# Designing a nanobody against a Kitasatospora recombinase domain

The target is a resolvase/invertase-type recombinase catalytic domain-containing protein from Kitasatospora.

Target sequence: MTAPTARLAPAAYLRCFPFDPRGMAAHREALRRFANRLGLLAPTLYFDNGAPSAGVRPQLELLTRSVLDGQHRIVLVPGMWVFSTDERLARLITSTFAGANCRTVKLPDRFVSIPRPRSGSGSGARAA

Starting nanobody, numbered sequentially along the chain: QVQLVESGGGLVQVGGSLRLSCVVSGSISFLSLMGWYRQAPGKRREMVADILRSGSTRYAGSVKGRFTISRDNAKKTSYLQMNNVKPEDTGVYYCRLKGAGSYWGQGTQVTVSS

Computed backbone of the complex, before any changes:
């Protein structure tokens, strides 16, 4: 038998690259609204704005510490691409969280309010 | 098939220094959290320090300022530098790896003598 535990806040993870404060604000609001619709506590926010998926992502590491410490049962994301553009790496990340009893939940499309990019440069150079 | 091997334990005089090492064999995720825990006789196992891949650290209050955790990601190794040791630091020290699984070393004895 397990003792009752206090309700845990969900985590929310965002990553944008390049740096995008407007898109981050829109996703933050969408994540907050979705948590509220699910009857969850307000999310703890972990944002890596301007971090490429192959680079150092300090907030993802802090999120990982919190998940491994048992502080979240749910991580909300706007899409799995926040973790990596490589689907295998994204699955390795979410399976790490699942091993710590933390499920990753993707926002439904109707909760994302920022305009989606149209067919952009598929090979575009990136500004630093 | 992940294994953790501690080394560097032993006898140390009060006020002295000791360095513990933990080498991980096998695959580890890059999201791993490396840490050190200790257990004194008759007491519960407690966290001593842990370190994220980024180098961000966390310490138990009783060791803050005296112990330093570090990690070498290329060698899959964590280190615990114990300075100015006190009798209450006596115990079995365990390294721990958290990631896609949770693993413990077998422990290394540290004994602080007067």
């Amino acid at each position: 038998m397990t003792a009752p535990t206090a309700r845990l806040a969900p985590a929310a993870y965002l990553r944008c690259f390049p740096f995008d404060p407007r898109g981050m604000a829109a996703h933050r609001e969408a994540l907050r609204r979705f948590a509220n619709r699910l009857g969850l506590l307000a999310p703890t926010l972990y944002f890596d704005n301007g971090a490429p998926s192959a680079g150092v992502r300090p907030q993802l590491e802090l999120l990982t510490r919190s998940v491994l410490d048992g502080q979240h049962r749910i991580v909300l994301v706007p899409g799995m691409w926040v973790f990596s553009t490589d689907e295998r790496l994204a699955r390795l990340i979410t399976s790490t969280f699942a091993g710590a009893n933390c499920r990753t939940v993707k926002l439904p499309d109707r909760f994302v309010s920022i305009p989606r990019p149209r067919s952009g440069s598929g090979s575009g150079a990136r500004a630093a | 098939q992940v294994q953790l091997v501690e080394s560097g334990g032993g006898l140390v005089q009060v006020g002295g220094s000791l360095r513990l090492s933990c080498v991980v064999s096998g695959s580890i995720s890059f999201l791993s959290l490396m840490g050190w825990y200790r257990q004194a006789p008759g007491k519960r196992r407690e966290m001593v320090a842990d370190i994220l891949r980024s180098g961000s650290t966390r310490y138990a209050g009783s060791v803050k300022g005296r112990f330093t955790i570090s990690r070498d990601n290329a060698k899959k190794t964590s280190y615990l530098q114990m300075n100015n040791v006190k009798p209450e630091d006596t115990g079995v020290y365990y390294c721990r790896l958290k990631g896609a699984g949770s693993y413990w070393g077998q422990g290394t004895q540290v004994t602080v003598s007067s």

All structures and effects on binding described here are computed, not measured.

## 1. L33D

With the starting design as reference, predicted affinity falls sharply after L33D. The binder's L33, in CDR1, rests against L68 of the target, whereas the aspartate mutant cannot be docked reliably. The likely cost is putting a charge, which prefers water, where a hydrocarbon side chain met a nonpolar neighbour.

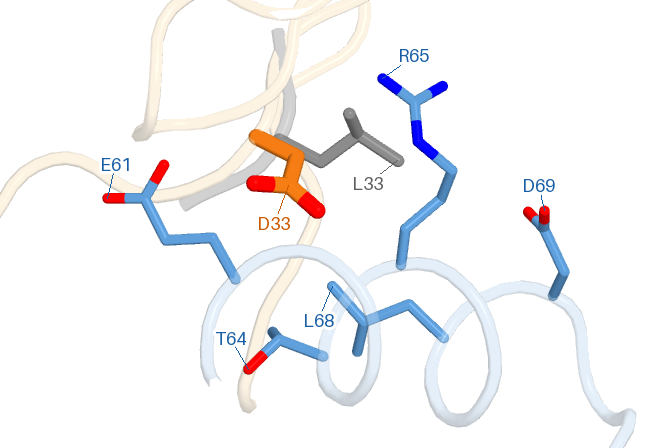
L33D overlaid on the earlier design's pose, with the old side chain in gray, the new one in orange and target E61, T64, R65, L68 and D69 in blue. Throughout, dashed lines are the polar contacts of just the one model drawn; the text counts only contacts that most of the models share.

## 2. L52Q

The L52Q mutant is predicted to associate about as readily as the starting design. In CDR2, L52 lies against the target's E61 and R65. Glutamine keeps the packing with R65 and hydrogen bonds to both R65 and the backbone of E61, while the binder's K98 gains a hydrogen bond to the backbone of target L68. These bonds may only repay the cost of taking an amide out of water, and leucine stays.

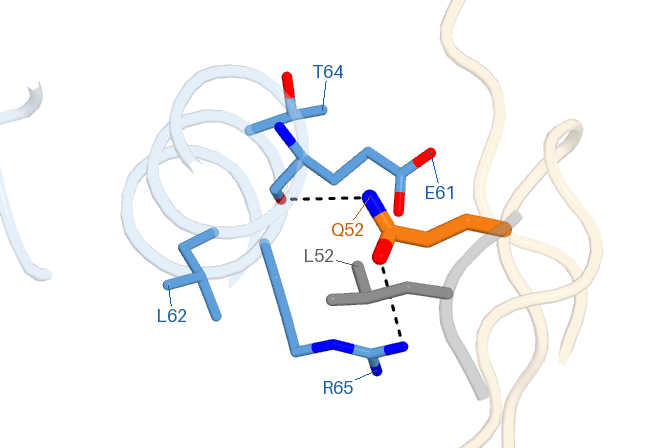
L52Q shown with target E61, L62, T64 and R65.

## 3. R58P

The prediction places R58P far below the starting design. R58, in the binder's CDR2, forms a salt bridge with target D69 and lies alongside target R65 despite their like charges. With proline, no dependable complex emerges. Proline removes the long side chain and also restricts the backbone, and either change could be responsible.

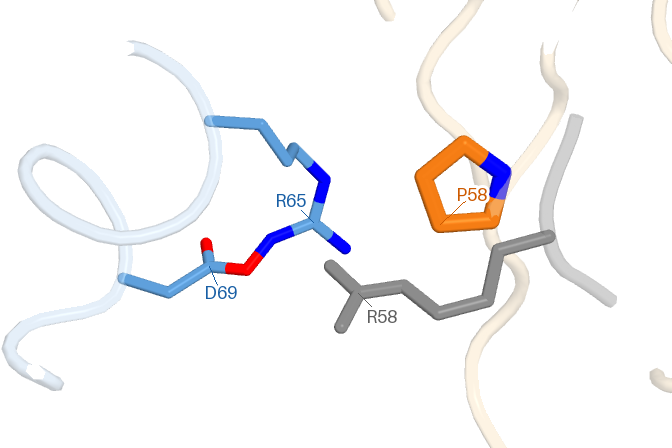
R58P shown with target R65 and D69.

## 4. T57S

The modelled interaction is essentially unaffected by T57S. Threonine at this CDR2 position only grazes the target's R65, and serine does the same. The lost methyl group seems to matter little, and the replacement is not kept.

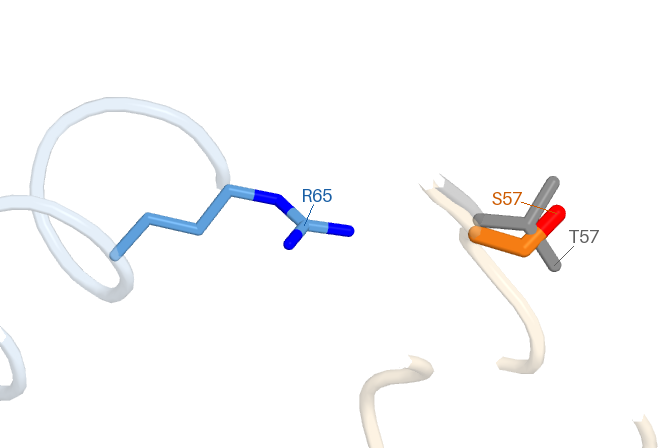
T57S near target R65, with the old binder overlaid on the new pose.

## 5. L52K

Put simply, L52K is expected to make the binder stick much less tightly. Leucine's contacts with target E61 and R65 give way to an uncertain binding mode. Lysine might in principle pair with E61, but it also brings a positive charge up to R65. Since neutral glutamine is tolerated, charge is a more plausible problem than polarity alone.

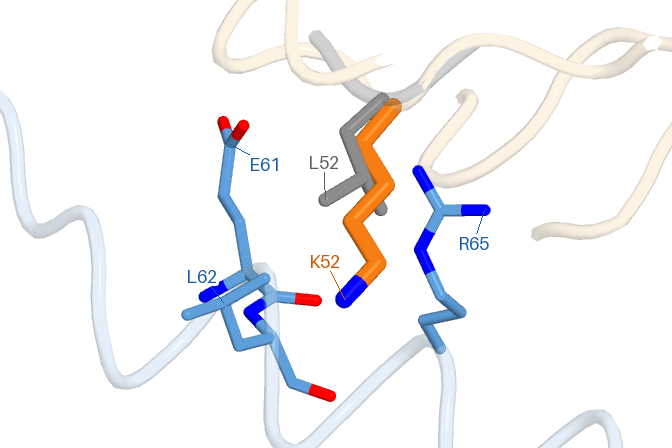
L52K overlaid on the earlier design's pose, with target E61, L62 and R65.

## 6. R58K

Predicted affinity is roughly maintained after R58K. Lysine loses the arginine's salt bridge to target D69 and only brushes target R65, so that bridge appears dispensable. Perhaps easing the close approach of positive charges offsets its loss. The starting design, with R58, remains the best design so far.

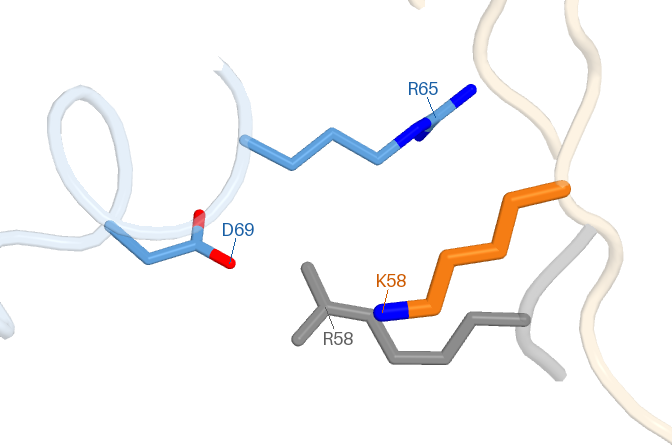
R58K shown with target R65 and D69.

## 7. S54A

The S54A mutant is computed to bind about as readily as the starting design. S54, in CDR2, hydrogen bonds to target E61 through both backbone and side chain. Alanine keeps only a faint contact, although the binder's S56 now settles against E61. That contact may compensate, or the bonds may be worth little in competition with water. Serine is retained.

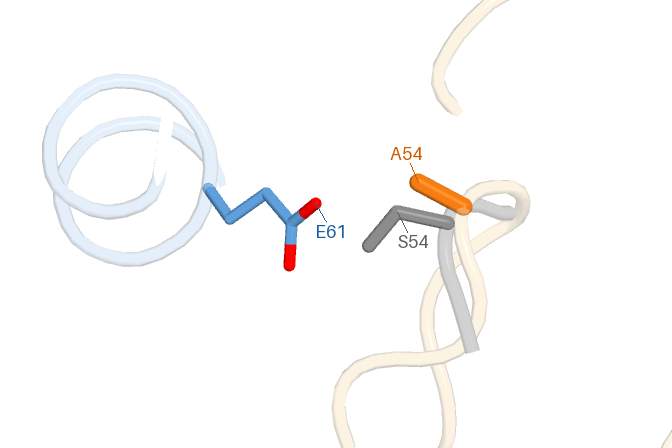
S54A near target E61, with the old binder overlaid on the new pose.

## 8. I51P

I51P comes out far below the starting design in the prediction. The binder's I51 hardly reaches target R65, yet the proline mutant has no well-defined placement on the target. So marginal a contact does not explain the loss. More likely, proline distorts the strand leading into CDR2 and displaces its neighbours, including D50, which forms a salt bridge with R65.

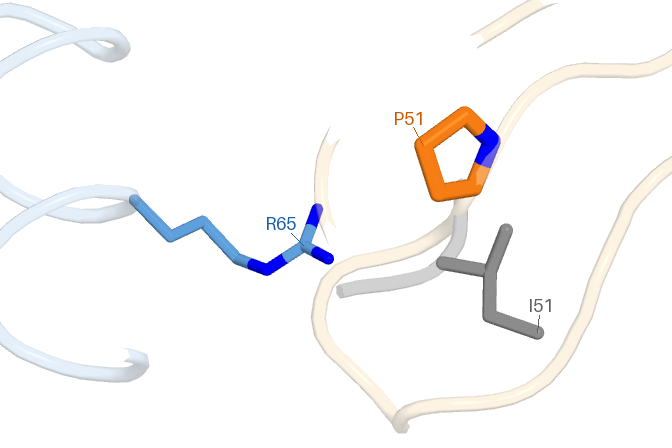
I51P shown with target R65.

## 9. G99D

The predicted interaction suffers with G99D. In CDR3, G99 lightly contacts the target's L68 and T96, and aspartate keeps only the light contact with L68. A carboxylate without a partner beside a leucine may be unfavorable, or the loop may need glycine's flexibility. The contacts do not settle which, and glycine stays.

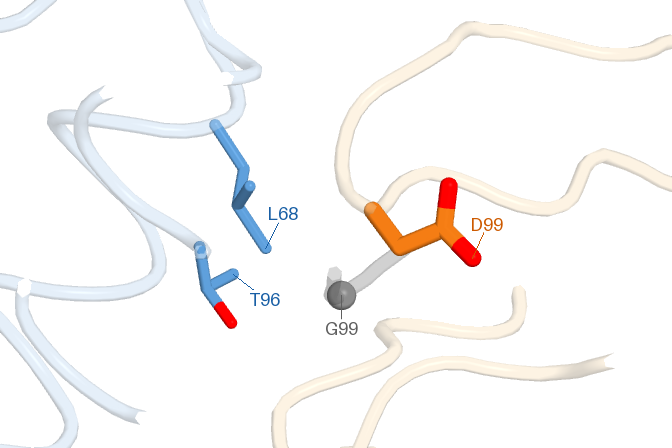
G99D shown with target L68 and T96.

## 10. R58Y

R58Y is expected to make the binder hold the target far less tightly. The arginine's contacts with target R65 and D69 disappear, with no credible arrangement in their place. Lysine does without the salt bridge, so its loss alone is an unlikely explanation. Taken together, the mutants suggest that position 58 needs a flexible, positively charged side chain, which neither tyrosine nor proline offers.

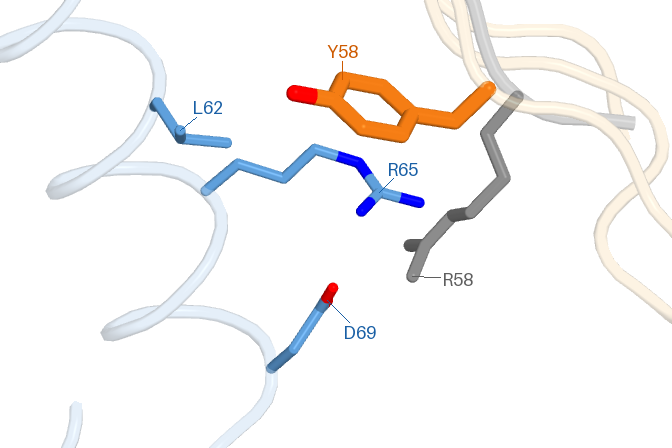
R58Y shown with target L62, R65 and D69.

## 11. R53N

Predicted affinity increases over the starting design after R53N. The binder's R53, in CDR2, makes only glancing contact with target E61, and asparagine has no persistent contact at all, so no direct interaction explains the gain. Removing a positive charge near the target's R65 region, or a change in the loop's preferred shape, could contribute. This mutant becomes the best design so far.

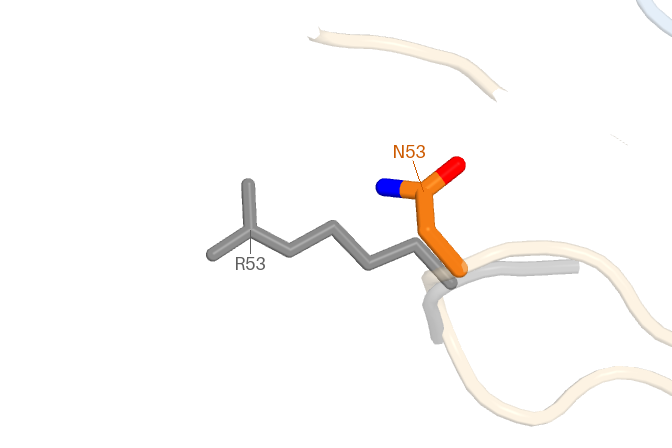
R53N with the old binder overlaid on the new pose and no target residue close enough to be drawn.

## 12. L33I

Adding L33I gives a mutant predicted to associate more readily than the best design so far. In the R53N background, L33 only skims target R65, L68 and D69, whereas isoleucine sits firmly against R65. Elsewhere, the binder's S54 gains a backbone hydrogen bond to target E61, F30 loses its packing with target L89, and S56 loses its backbone hydrogen bond to R65.

Isoleucine branches closer to the backbone, which may fit the arginine's hydrocarbon stem better. Alongside the aspartate result, this points to a nonpolar site that is sensitive to shape. R53N/L33I is carried forward.

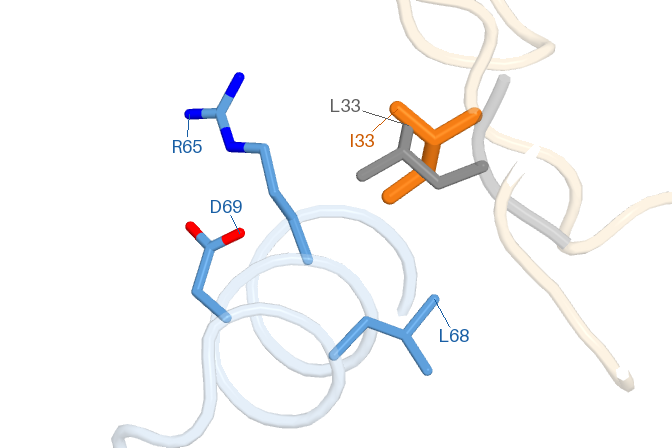
L33I shown with target R65, L68 and D69.

## 13. S29F

The prediction puts S29F about level with the best design so far. S29, in CDR1, scarcely meets target L92, while phenylalanine spreads across L92, I93 and T96. Its binder neighbours shift: F30 exchanges target I93 for L89, and L31 leaves T96 while gaining L60 and E61. The ring suits this largely nonpolar patch, but it seems to redistribute the packing without a net gain, and it is not kept.

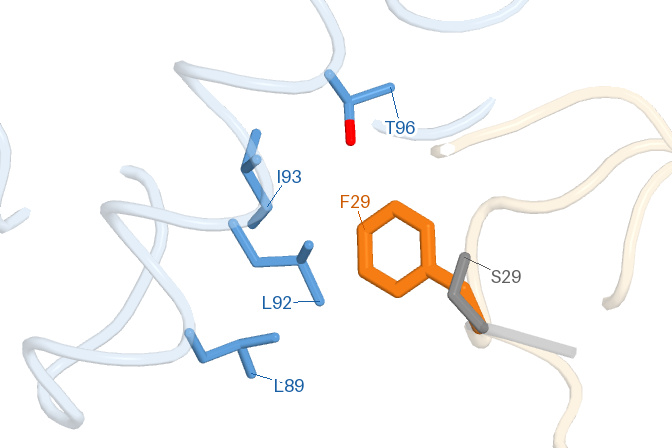
S29F shown with target L89, L92, I93 and T96.

## 14. A100K

The computed interaction changes little with A100K. Alanine at this CDR3 position just reaches target T96, and lysine makes similarly slight contacts with L92, S95 and T96. None of these offers a negative charge, so the lysine probably stays mostly in solvent. Alanine remains.

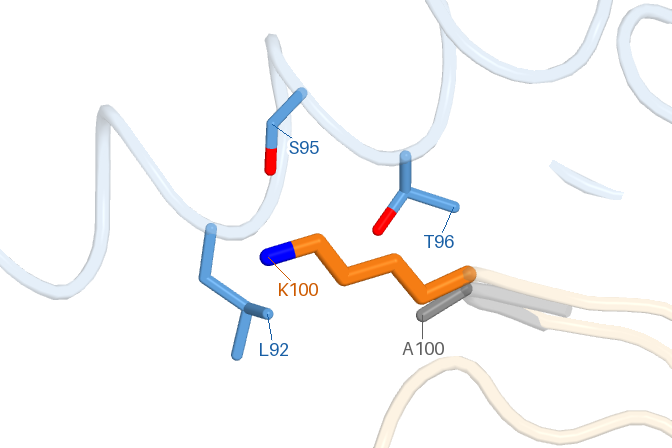
A100K shown with target L92, S95 and T96.

## 15. S56N

S56N is predicted to make the binder stick more tightly than the best design so far. By this stage S56, in CDR2, has no lasting contact with the target, whereas asparagine hydrogen bonds to R65. The binder's L52 also gains packing with target L62, and N53 a backbone hydrogen bond to target E61. The longer, neutral amide appears to reach the arginine while helping the whole loop settle. R53N/L33I/S56N is carried forward.

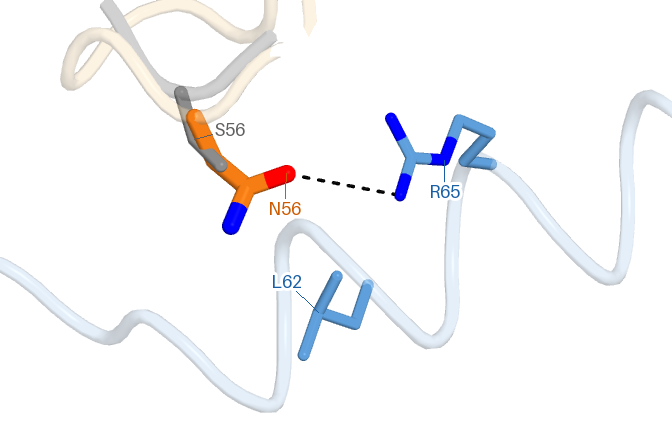
S56N shown with target L62 and R65.

## 16. L52Y

Relative to the best design so far, modelled affinity drops steeply after L52Y. The binder's L52 now nestles among target E61, L62 and R65, and the tyrosine mutant yields no trustworthy pose. A large, rigid ring probably cannot fit there. With glutamine tolerated and lysine not, the position seems to call for an uncharged side chain of moderate size.

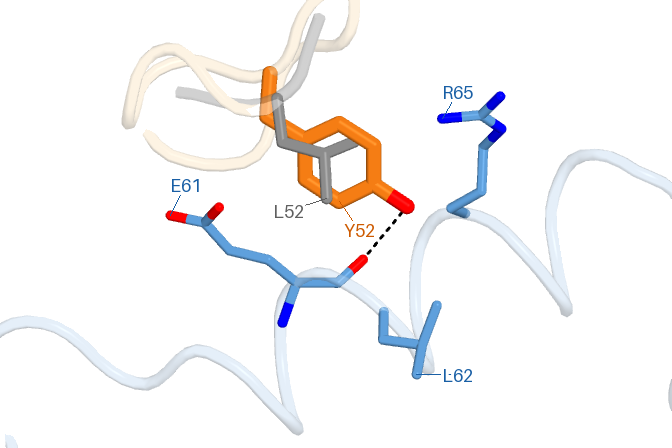
L52Y shown with target E61, L62 and R65.

## 17. N56D

The N56D mutant is predicted to associate less readily than the best design so far. The binder's N56 hydrogen bonds to target R65, and aspartate makes both a salt bridge and a backbone hydrogen bond to it. However, the binder's L52 loses its packing with target L62. That loss, together with the cost of partly burying another charge beside an arginine already paired with the binder's D50, may outweigh the new bridge. Asparagine stays.

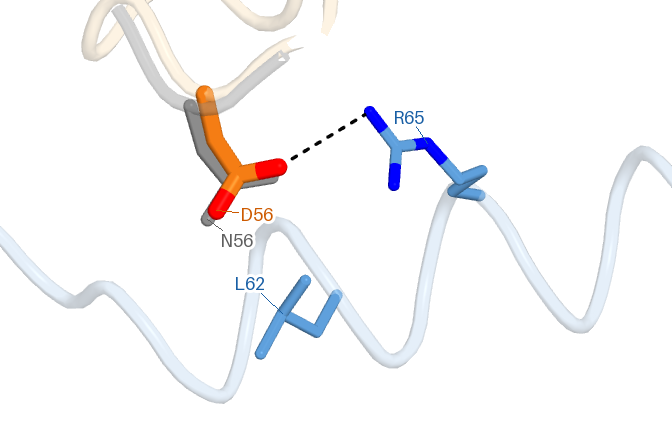
N56D shown with target L62 and R65.

## What the predictions favor

The best design overall is L33I/R53N/S56N, whose interface is confidently modelled and whose predicted binding is far better than the starting design's.

Final sequence: QVQLVESGGGLVQVGGSLRLSCVVSGSISFLSIMGWYRQAPGKRREMVADILNSGNTRYAGSVKGRFTISRDNAKKTSYLQMNNVKPEDTGVYYCRLKGAGSYWGQGTQVTVSS

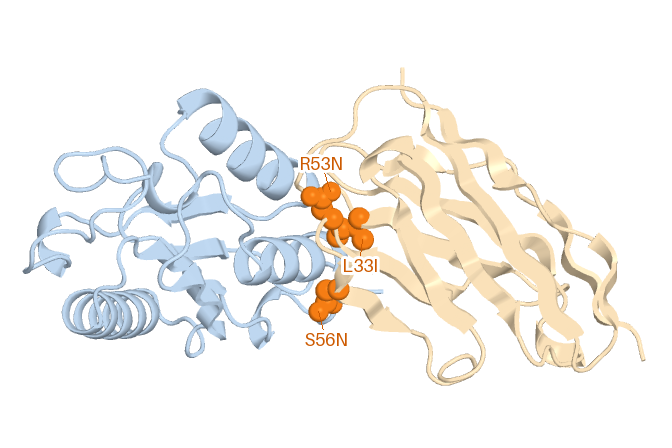
The final complex, with the target in pale blue, the binder in pale orange and the L33I, R53N and S56N side chains as orange spheres.

The predictions favor a binder organized around the target helix bearing E61 and R65. Target R65 takes a salt bridge from D50, a hydrogen bond from N56 and packing from I33, L52 and R58. Target E61 hydrogen bonds with N53 and S54, although the serine hydroxyl appears optional. Nearby, the binder's F30 covers target I93, L31 covers T64, I93 and T96, and K98 lies against L68 while pairing with D69. D50, F30, L31 and K98 are never replaced, so their importance is inferred from contacts alone.

The preferred binder side chains are a branched hydrocarbon at 33, ideally isoleucine, and a medium-sized, uncharged residue at 52. Asparagine is favored at 53 and 56, and arginine or lysine at 58. The replacements tried at 29, 57 and 100 make little predicted difference.

The predictions argue against aspartate at 33, 56 or 99, lysine at 52, tyrosine at 52 or 58, and proline at 51 or 58. On this surface, close fit and neutral hydrogen-bonding groups appear more useful than added charge or bulk.